The target is the nucleotide exchange factor GrpE from Actinomycetes.

Target sequence: MIAKAAAWWRQMRRGRGETPPDPERDLLVAAMIDIGDRLRDRDPALWKRLNRHLGEVGVECVIVDGQPYDERLHDAVGREPTADPDLQKTVASTERAGYVDRGRVLRLPEVMVFRTEGIGDDG

Starting minibinder sequence: MDLRERYAGESPVEFRFALIRMLRALGSDEETPELRARREELIARFAQPGYRLTDEDRAAAQEVVEALQ

Computed backbone of the complex, before any changes:
């Protein structure tokens, strides 16, 4: 694969010699994340345990409820109306956890974002 | 499981979104068509922007969760 956009990825640190490709590990990580998505709401204790194991090998789970929305770091999948100006443009809920593998973003967290509706929104 | 206890301390909005995610996660090939229809109707109802859960909604969700566990 040739990636003209790879300049951004190289700035995130990765020379080819730092972490050799390991497609089998990458498949296992992806499988654990997929299973974790199904566990999160059914068995949160087991999901936390799964994420602890992922963290031990450098895969970090990203939950951002209550944080300011940042379009560089969060994938907004919907909006939730609010009349509370203190909540405007904050994360109402992380609908799907983000994951970062040793500095490489596997996916951004998918979030619902608080927005005022029918009230002036200056930005 | 008692949903109020599981999500104690969550804001009403956080609770509503957590409940939607739980209802989606409970779907399986083993659920009856009637139970699936009830579960999917609750999901669609609760997902409406700004929706406020009633006590009846919480009881209905509790019934579905118990039937699918």
């Amino acid at each position: 694969m040739i990636a003209k956009a790879a300049a951004w990825w190289r700035q995130m640190r990765r020379g080819r010699g730092e972490t050799p490709p390991d497609p089998e590990r990458d498949l296992l990580v992806a499988a654990m994340i997929d299973i974790g998505d199904r566990l999160r709401d059914r068995d949160p204790a087991l999901w936390k345990r799964l994420n602890r194991h992922l963290g031990e090998v450098g895969v970090e789970c990203v939950i951002v409820d209550g944080q300011p929305y940042d379009e560089r770091l969060h994938d907004a999948v919907g909006r939730e109306p609010t009349a509370d100006p203190d909540l405007q443009k904050t994360v109402a809920s992380t609908e799907r956890a983000g994951y970062v593998d040793r500095g490489r973003v596997l996916r951004l967290p998918e979030v619902m974002v608080f927005r005022t509706e029918g009230i002036g929104d200056d930005g | 499981m008692d949903l109020r206890e599981r999500y104690a301390g969550e804001s009403p909005v956080e609770f509503r979104f957590a409940l939607i995610r739980m209802l989606r996660a409970l779907g399986s090939d083993e659920e009856t068509p009637e139970l699936r229809a009830r579960r999917e109707e609750l999901i669609a109802r609760f997902a409406q922007p700004g929706y406020r859960l009633t006590d009846e909604d919480r009881a209905a969700a509790q019934e579905v969760v118990e039937a699918l566990q």

All structures and binding outcomes described here are computational predictions, and none comes from an experiment.

What does p.Ala18Arg + p.Pro49Ser do to the binder, whose Ala18 in helix 2 grazes target Asp41 and whose loop residue Pro49 rests on target Pro81?

Predicted binding is far weaker, so the starting design remains the parent sequence. No reliable complex emerges. Arginine may crowd the interface, or serine may loosen the loop, but their effects cannot be separated.

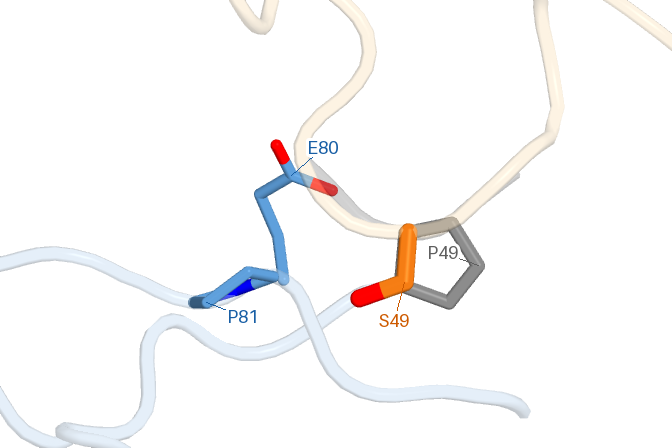
The p.Pro49Ser mutation is laid onto the parent's pose, with the old side chain gray, the new one orange, and target Glu80 and Pro81 blue. Dashes in these pictures mark polar contacts in a single prediction; the description keeps to bonds found in a majority of the models.

Binder Tyr7 in helix 1 brushes target Asp41, while Phe17 in helix 2 lies against target Glu80, Ser93, Glu95 and Met112. How does p.Tyr7Ser + p.Phe17Tyr fare?

The pair is strongly disfavored by the calculation and is dropped. Ser7 has no lasting target contact. Tyr17 keeps the ring's partners and hydrogen-bonds to Glu80, but the binder shifts and its Arg21 stops packing against target Arg40. Accommodating the hydroxyl may cost more than the bond returns, though losing Tyr7 could also matter.

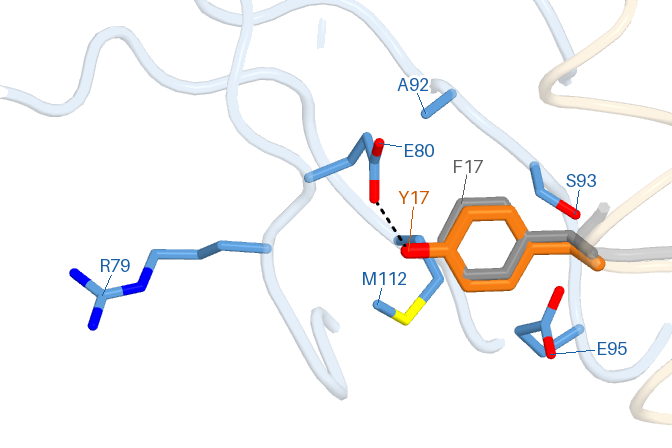
The p.Phe17Tyr mutation is shown with target Glu80, Ser93, Glu95 and Met112.

What follows from p.Met22Asn, which replaces a helix 2 methionine lying against target Asp41?

This design is expected to be a weaker binder, so methionine stays. Asn22 still touches Asp41 and adds a hydrogen bond to its backbone, which probably fails to repay the cost of stripping water from the amide.

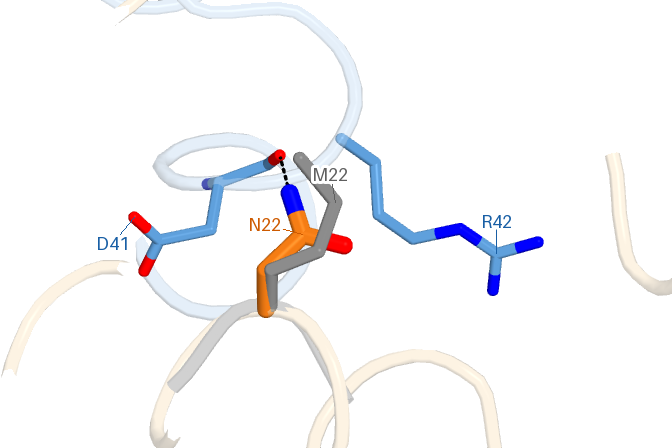
The p.Met22Asn mutation appears beside target Asp41 and Arg42.

In binder helix 2, Arg16 forms a salt bridge with target Glu80, and Leu26 leans on target Arg42. What is the effect of p.Arg16Asn + p.Leu26Asp?

It is predicted to impair binding severely and is discarded. The binder cannot be placed with confidence. Losing the positive charge, the nonpolar packing or both could be responsible.

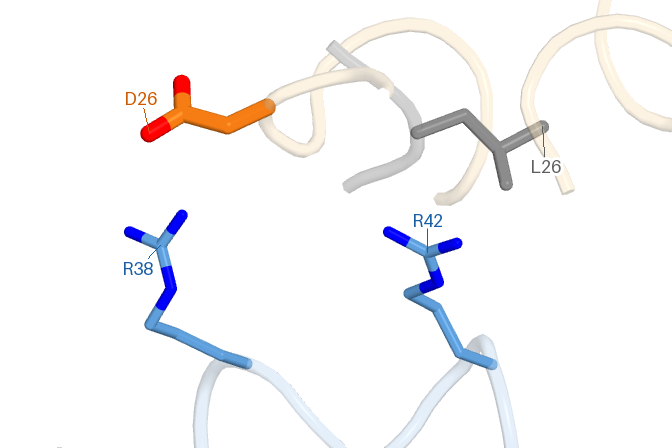
The p.Leu26Asp mutation is overlaid on the parent's pose near target Arg38 and Arg42.

How does p.Phe17Leu, replacing the binder's ring against target Glu80, Ser93, Glu95 and Met112, compare with the parent sequence?

Predicted binding is much weaker, and Phe17 is retained. Leucine reaches only Ser93 and Met112, and the backbone of binder Gly50 loses its hydrogen bond to Glu80. The broad aromatic ring seems to cover this patch as a smaller, branched side chain cannot.

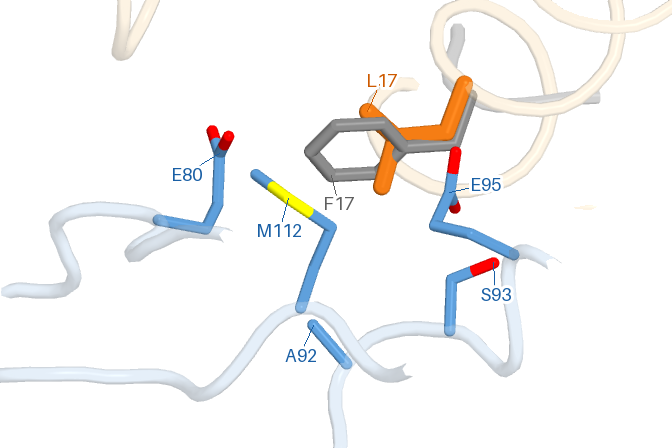
The p.Phe17Leu mutation is drawn among target Glu80, Ser93, Glu95 and Met112.

Binder Val13, early in helix 2, nestles against target Glu80 and Phe114. What happens with p.Val13Gln?

The mutation is computed to be unfavorable and is not kept. Gln13 hydrogen-bonds to Glu80 but gives up valine's packing, while binder Phe17 trades target Glu95 for Ala92. A nonpolar contact with Phe114 is apparently worth more than the new polar bond.

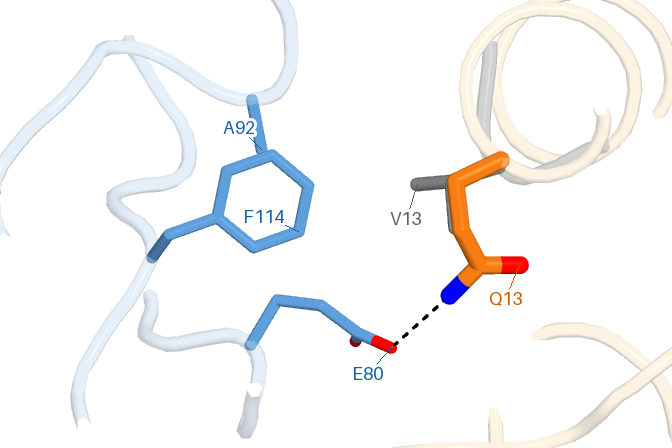
The p.Val13Gln mutation is shown with target Glu80, Ala92 and Phe114.

What comes of p.Phe17Arg + p.Leu26Trp, which alters the binder's ring on the patch around target Met112 and its leucine against target Arg42?

The design is expected to be a far weaker binder and is set aside. Arg17 forms salt bridges with target Glu80 and Glu95, and Trp26 hydrogen-bonds to the backbone of target Asp41. However, binder Arg21 loses its bridge to Glu95 and binder Gly50 its bond to Glu80. The new arginine may compete for occupied partners, although tryptophan's bulk could contribute.

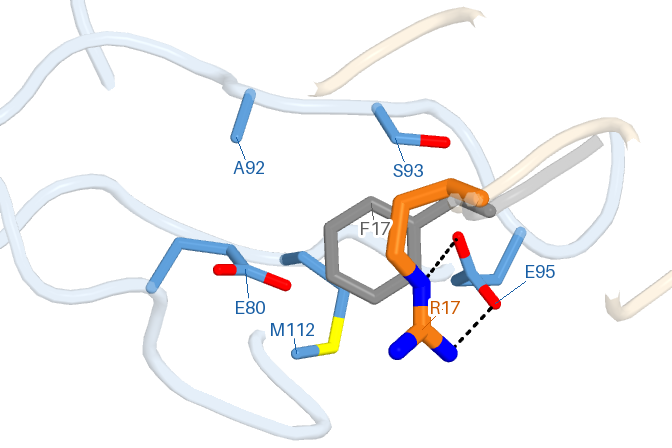
The p.Phe17Arg mutation appears with target Glu80, Ser93, Glu95 and Met112.

Binder Val13 touches target Glu80 and Phe114, and Ala25 in helix 2 meets target Arg42 through packing and a backbone hydrogen bond. How does p.Val13Tyr + p.Ala25Glu turn out?

The calculation strongly disfavors it, leaving the parent sequence unchanged. No dependable binding arrangement is found, perhaps because one or both sites lack room for a larger side chain.

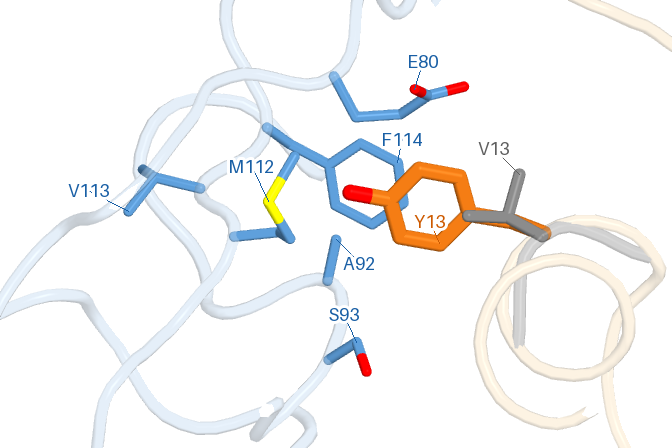
The p.Val13Tyr mutation is laid onto the parent's pose near target Glu80, Met112 and Phe114.

What does p.Ile20Val do at a helix 2 position with no persistent target contact?

It is predicted to improve binding and joins the parent sequence. Val20 makes no steady contact either. Binder Glu14 is no longer close to the like-charged target Asp65, and binder Phe17 stops touching target Glu95. Both changes also accompanied p.Val13Gln, so the contacts do not explain the gain.

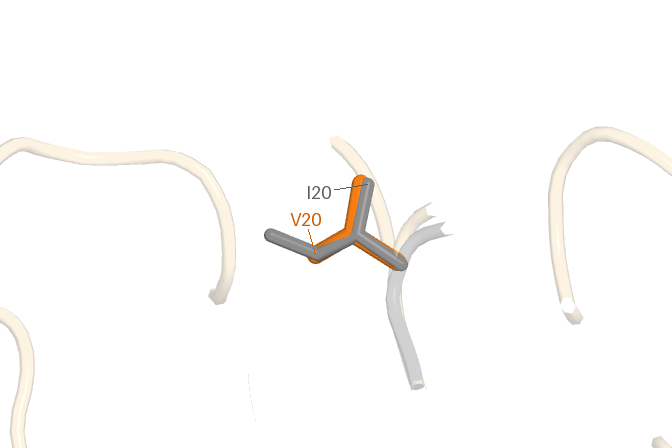
The p.Ile20Val mutation is shown with no target residue near enough to draw.

Binder Ala25 now only skims target Asp41 and Arg42, while Pro49 still rests on target Pro81. What is the result of p.Ala25Asp + p.Pro49Ser?

Predicted binding is far weaker, and neither mutation is kept. The complex cannot be modelled reliably. Both designs containing Ser49 fare badly, as do both with an acid at position 25, but neither change is tested alone.

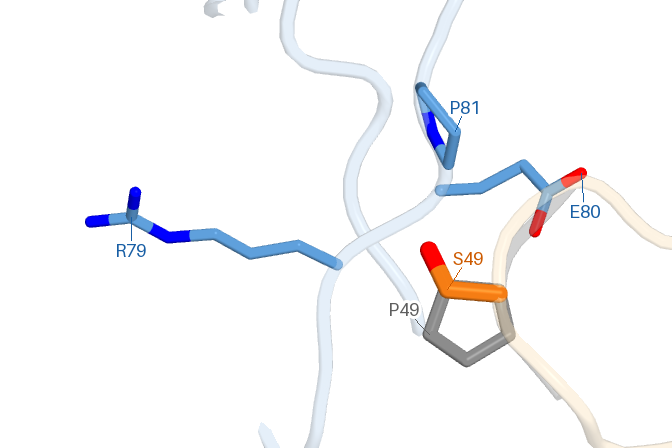
The p.Pro49Ser mutation is overlaid on the parent's pose beside target Arg79, Glu80 and Pro81.

Binder Ser11 sits in a loop without a steady target partner, and Glu14 in helix 2 just reaches target Ala92. How does p.Ser11Thr + p.Glu14Ala fare?

This design is favored by the calculation and becomes the parent sequence. Neither new residue holds a target contact, and binder Pro49 eases off target Pro81. Removing a negative charge near an acidic surface may help, but the contacts offer no clear explanation, and neither mutation can be credited alone.

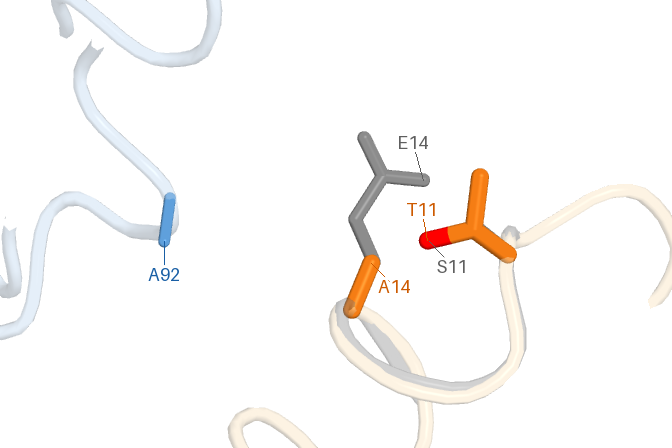
The p.Ser11Thr + p.Glu14Ala mutations are drawn with target Ala92.

What happens when p.Leu26Tyr puts an aromatic ring where the binder's leucine meets target Arg42?

The change is computed to be highly unfavorable and is dropped. Tyr26 still lies against Arg42, but binder Met22 and Ala25, which both pack there in the current parent, lose that contact. The larger ring probably disturbs its neighbors' fit.

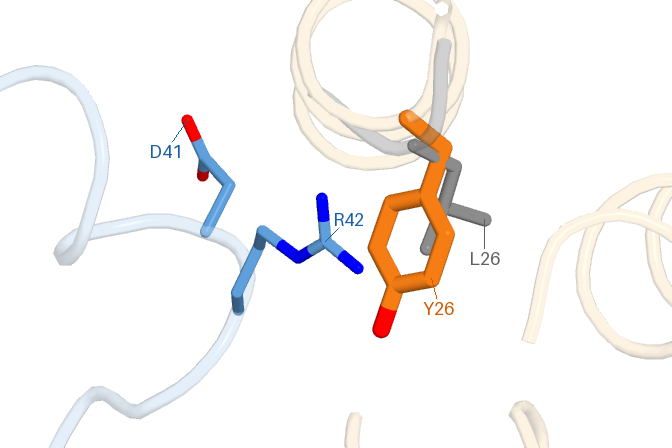
The p.Leu26Tyr mutation appears beside target Asp41 and Arg42.

And what of p.Leu26Gln, which swaps the same leucine on target Arg42 for a polar side chain?

Predicted binding is weaker, so Leu26 stays. Gln26 only grazes target Asp41 and Arg42, and binder Met22 loses its packing on both, although the backbone of binder Ala25 gains a hydrogen bond to Arg42. Leucine likely suits the hydrocarbon stretch of the arginine better.

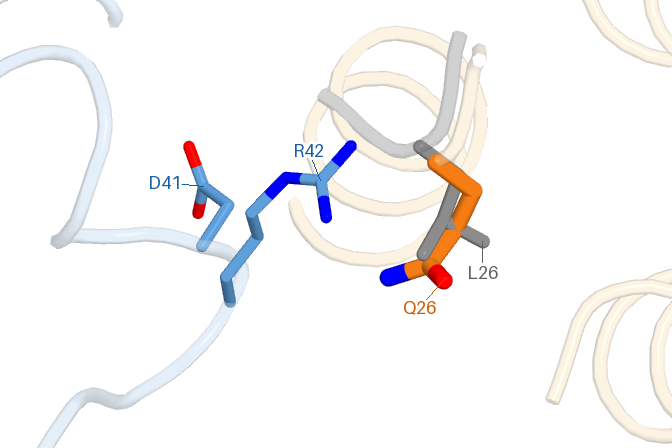
The p.Leu26Gln mutation is shown with target Asp41 and Arg42.

Binder Arg21 in helix 2 forms salt bridges with target Asp41 and Glu95, hydrogen-bonds to target Ser93 and lies against the like-charged target Arg40. With binder Leu26 on target Arg42 and Pro49 lightly touching target Arg79 to Pro81, what does p.Arg21Tyr + p.Leu26Phe + p.Pro49Ile do?

It is predicted to impair binding greatly and is rejected. No trustworthy pose results. Losing arginine's polar network is a plausible cause, though the other mutations cloud the reading.

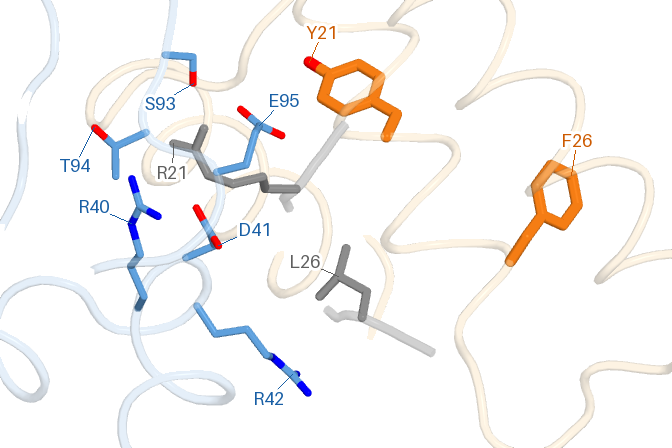
The p.Arg21Tyr + p.Leu26Phe mutations are laid onto the parent's pose near target Arg40, Asp41, Arg42, Ser93 and Glu95.

What does p.Arg21Tyr do alone, replacing the binder's link to target Asp41, Ser93 and Glu95?

This design too is expected to be a much weaker binder, and Arg21 remains. The single mutation is enough to leave the binder without a reliable placement, presumably because neutral tyrosine cannot bridge the target's carboxylates as arginine does.

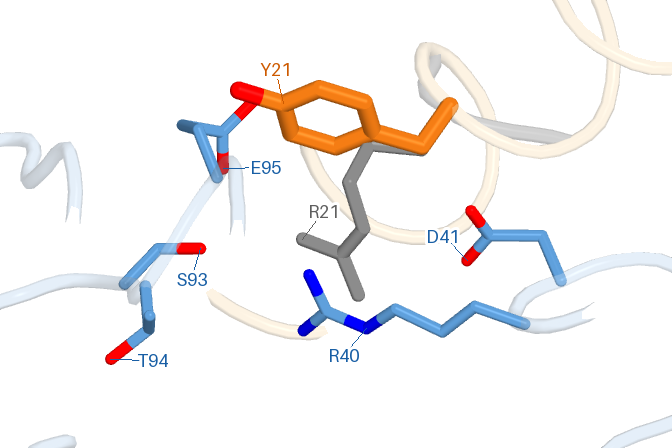
The p.Arg21Tyr mutation is overlaid on the parent's pose with target Arg40, Asp41, Ser93 and Glu95.

Binder Phe17 covers target Glu80, Ser93 and Met112, next to Arg21's bridges to target Asp41 and Glu95. How does p.Phe17Tyr + p.Arg21Gln compare?

It is heavily disfavored by the calculation and is not carried forward. No convincing complex forms in the model. Glutamine can donate hydrogen bonds but has no charge, which fits a need for a cation here, though Tyr17 may share the blame.

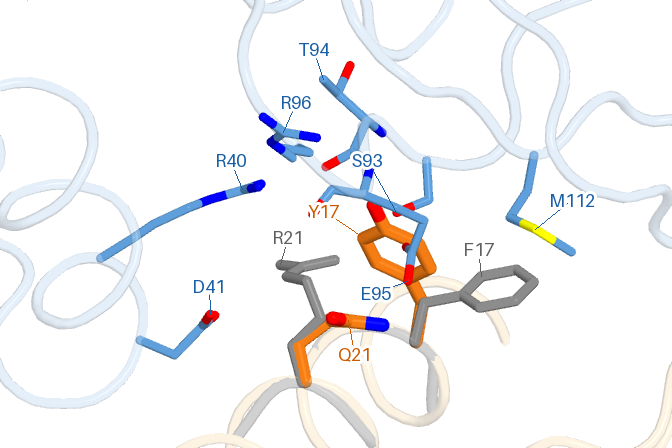
The p.Phe17Tyr + p.Arg21Gln mutations are placed on the parent's pose near target Asp41, Ser93, Glu95 and Met112.

What follows from p.Val13Thr + p.Phe17Met + p.Leu26Ile, at binder positions whose target partners include Phe114, Met112 and Arg42, respectively?

Predicted binding is far weaker, so the parent sequence stands. Thr13 touches target Glu80 but not Phe114, Met17 meets target Ser93 and Glu95 but not Met112, and Ile26 stays on Arg42. The binder shifts, and its Arg21 loses the hydrogen bond to Ser93. Modest changes in shape and polarity seem together to erode the hydrophobic fit.

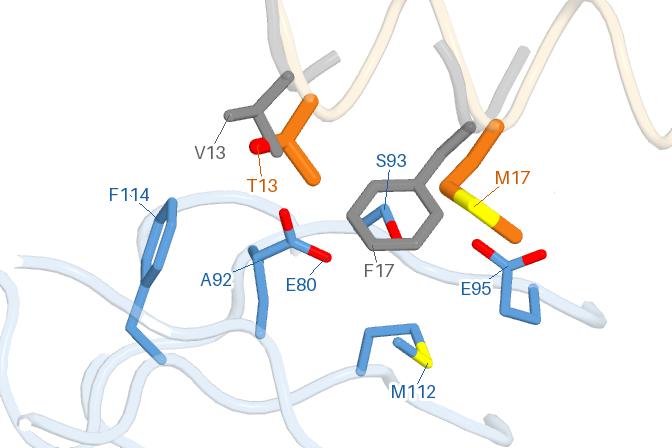
The p.Val13Thr + p.Phe17Met mutations appear with target Glu80, Ser93, Glu95, Met112 and Phe114.

Binder Met22 lies against target Asp41 and Arg42, whereas Leu35 in helix 3 and the terminal Gln69 have no steady target partners. What is the effect of p.Met22Leu + p.Leu35Gln + p.Gln69Ala?

The design is expected to be a stronger binder, and all three mutations are kept. Leu22 packs against Asp41, Gln35 makes no lasting contact, and Ala69 brushes Arg42. Leucine may supply nonpolar packing with less flexibility than methionine, but the contacts do not reveal which mutation helps.

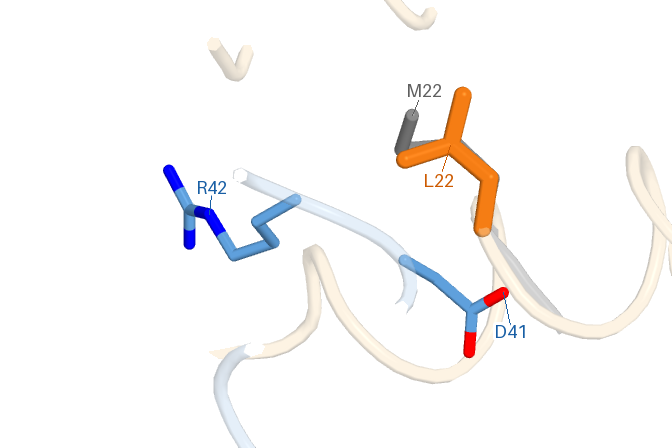
The p.Met22Leu mutation is drawn beside target Asp41 and Arg42.

This last design is the best overall, carrying p.Ser11Thr + p.Glu14Ala + p.Ile20Val + p.Met22Leu + p.Leu35Gln + p.Gln69Ala. Its interface is modelled with confidence, and its predicted binding is far stronger than that of the starting design.

Final sequence: MDLRERYAGETPVAFRFALVRLLRALGSDEETPEQRARREELIARFAQPGYRLTDEDRAAAQEVVEALA

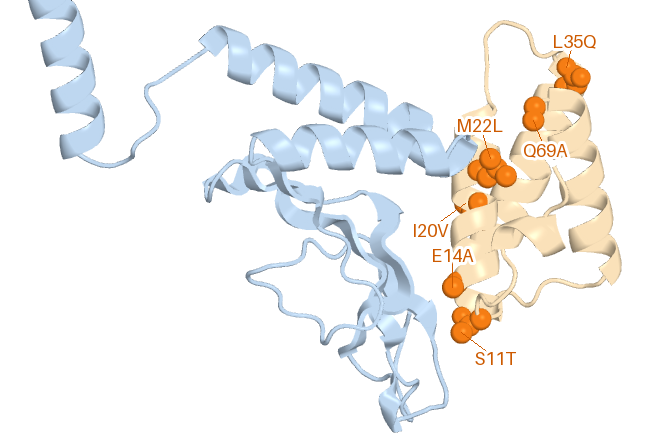
The whole final complex shows the target in pale blue, the binder in pale orange and the side chains that differ from the start as orange spheres.

Against GrpE, the predictions favor an interface carried by binder helix 2. They call for arginine at position 21 to join target Asp41, Ser93 and Glu95, phenylalanine at 17 over target Ser93 and Met112, and a compact nonpolar residue at 13 against target Phe114. Around target Asp41 and Arg42, they favor nonpolar side chains, with leucine at binder positions 22 and 26 and alanine at 25. The best design also keeps Arg6 bonded to the backbone of target Asp41, Arg16 and the Gly50 backbone on target Glu80, and Pro49 on target Pro81, although none is tested alone.

The predictions argue against trading nonpolar packing for extra hydrogen bonds, removing Arg21 or putting a bulky ring at position 26, and, less certainly, against acids at 25 or 26. The computed gains come from designs that preserve the central contacts and change residues at the edge of the interface or away from it.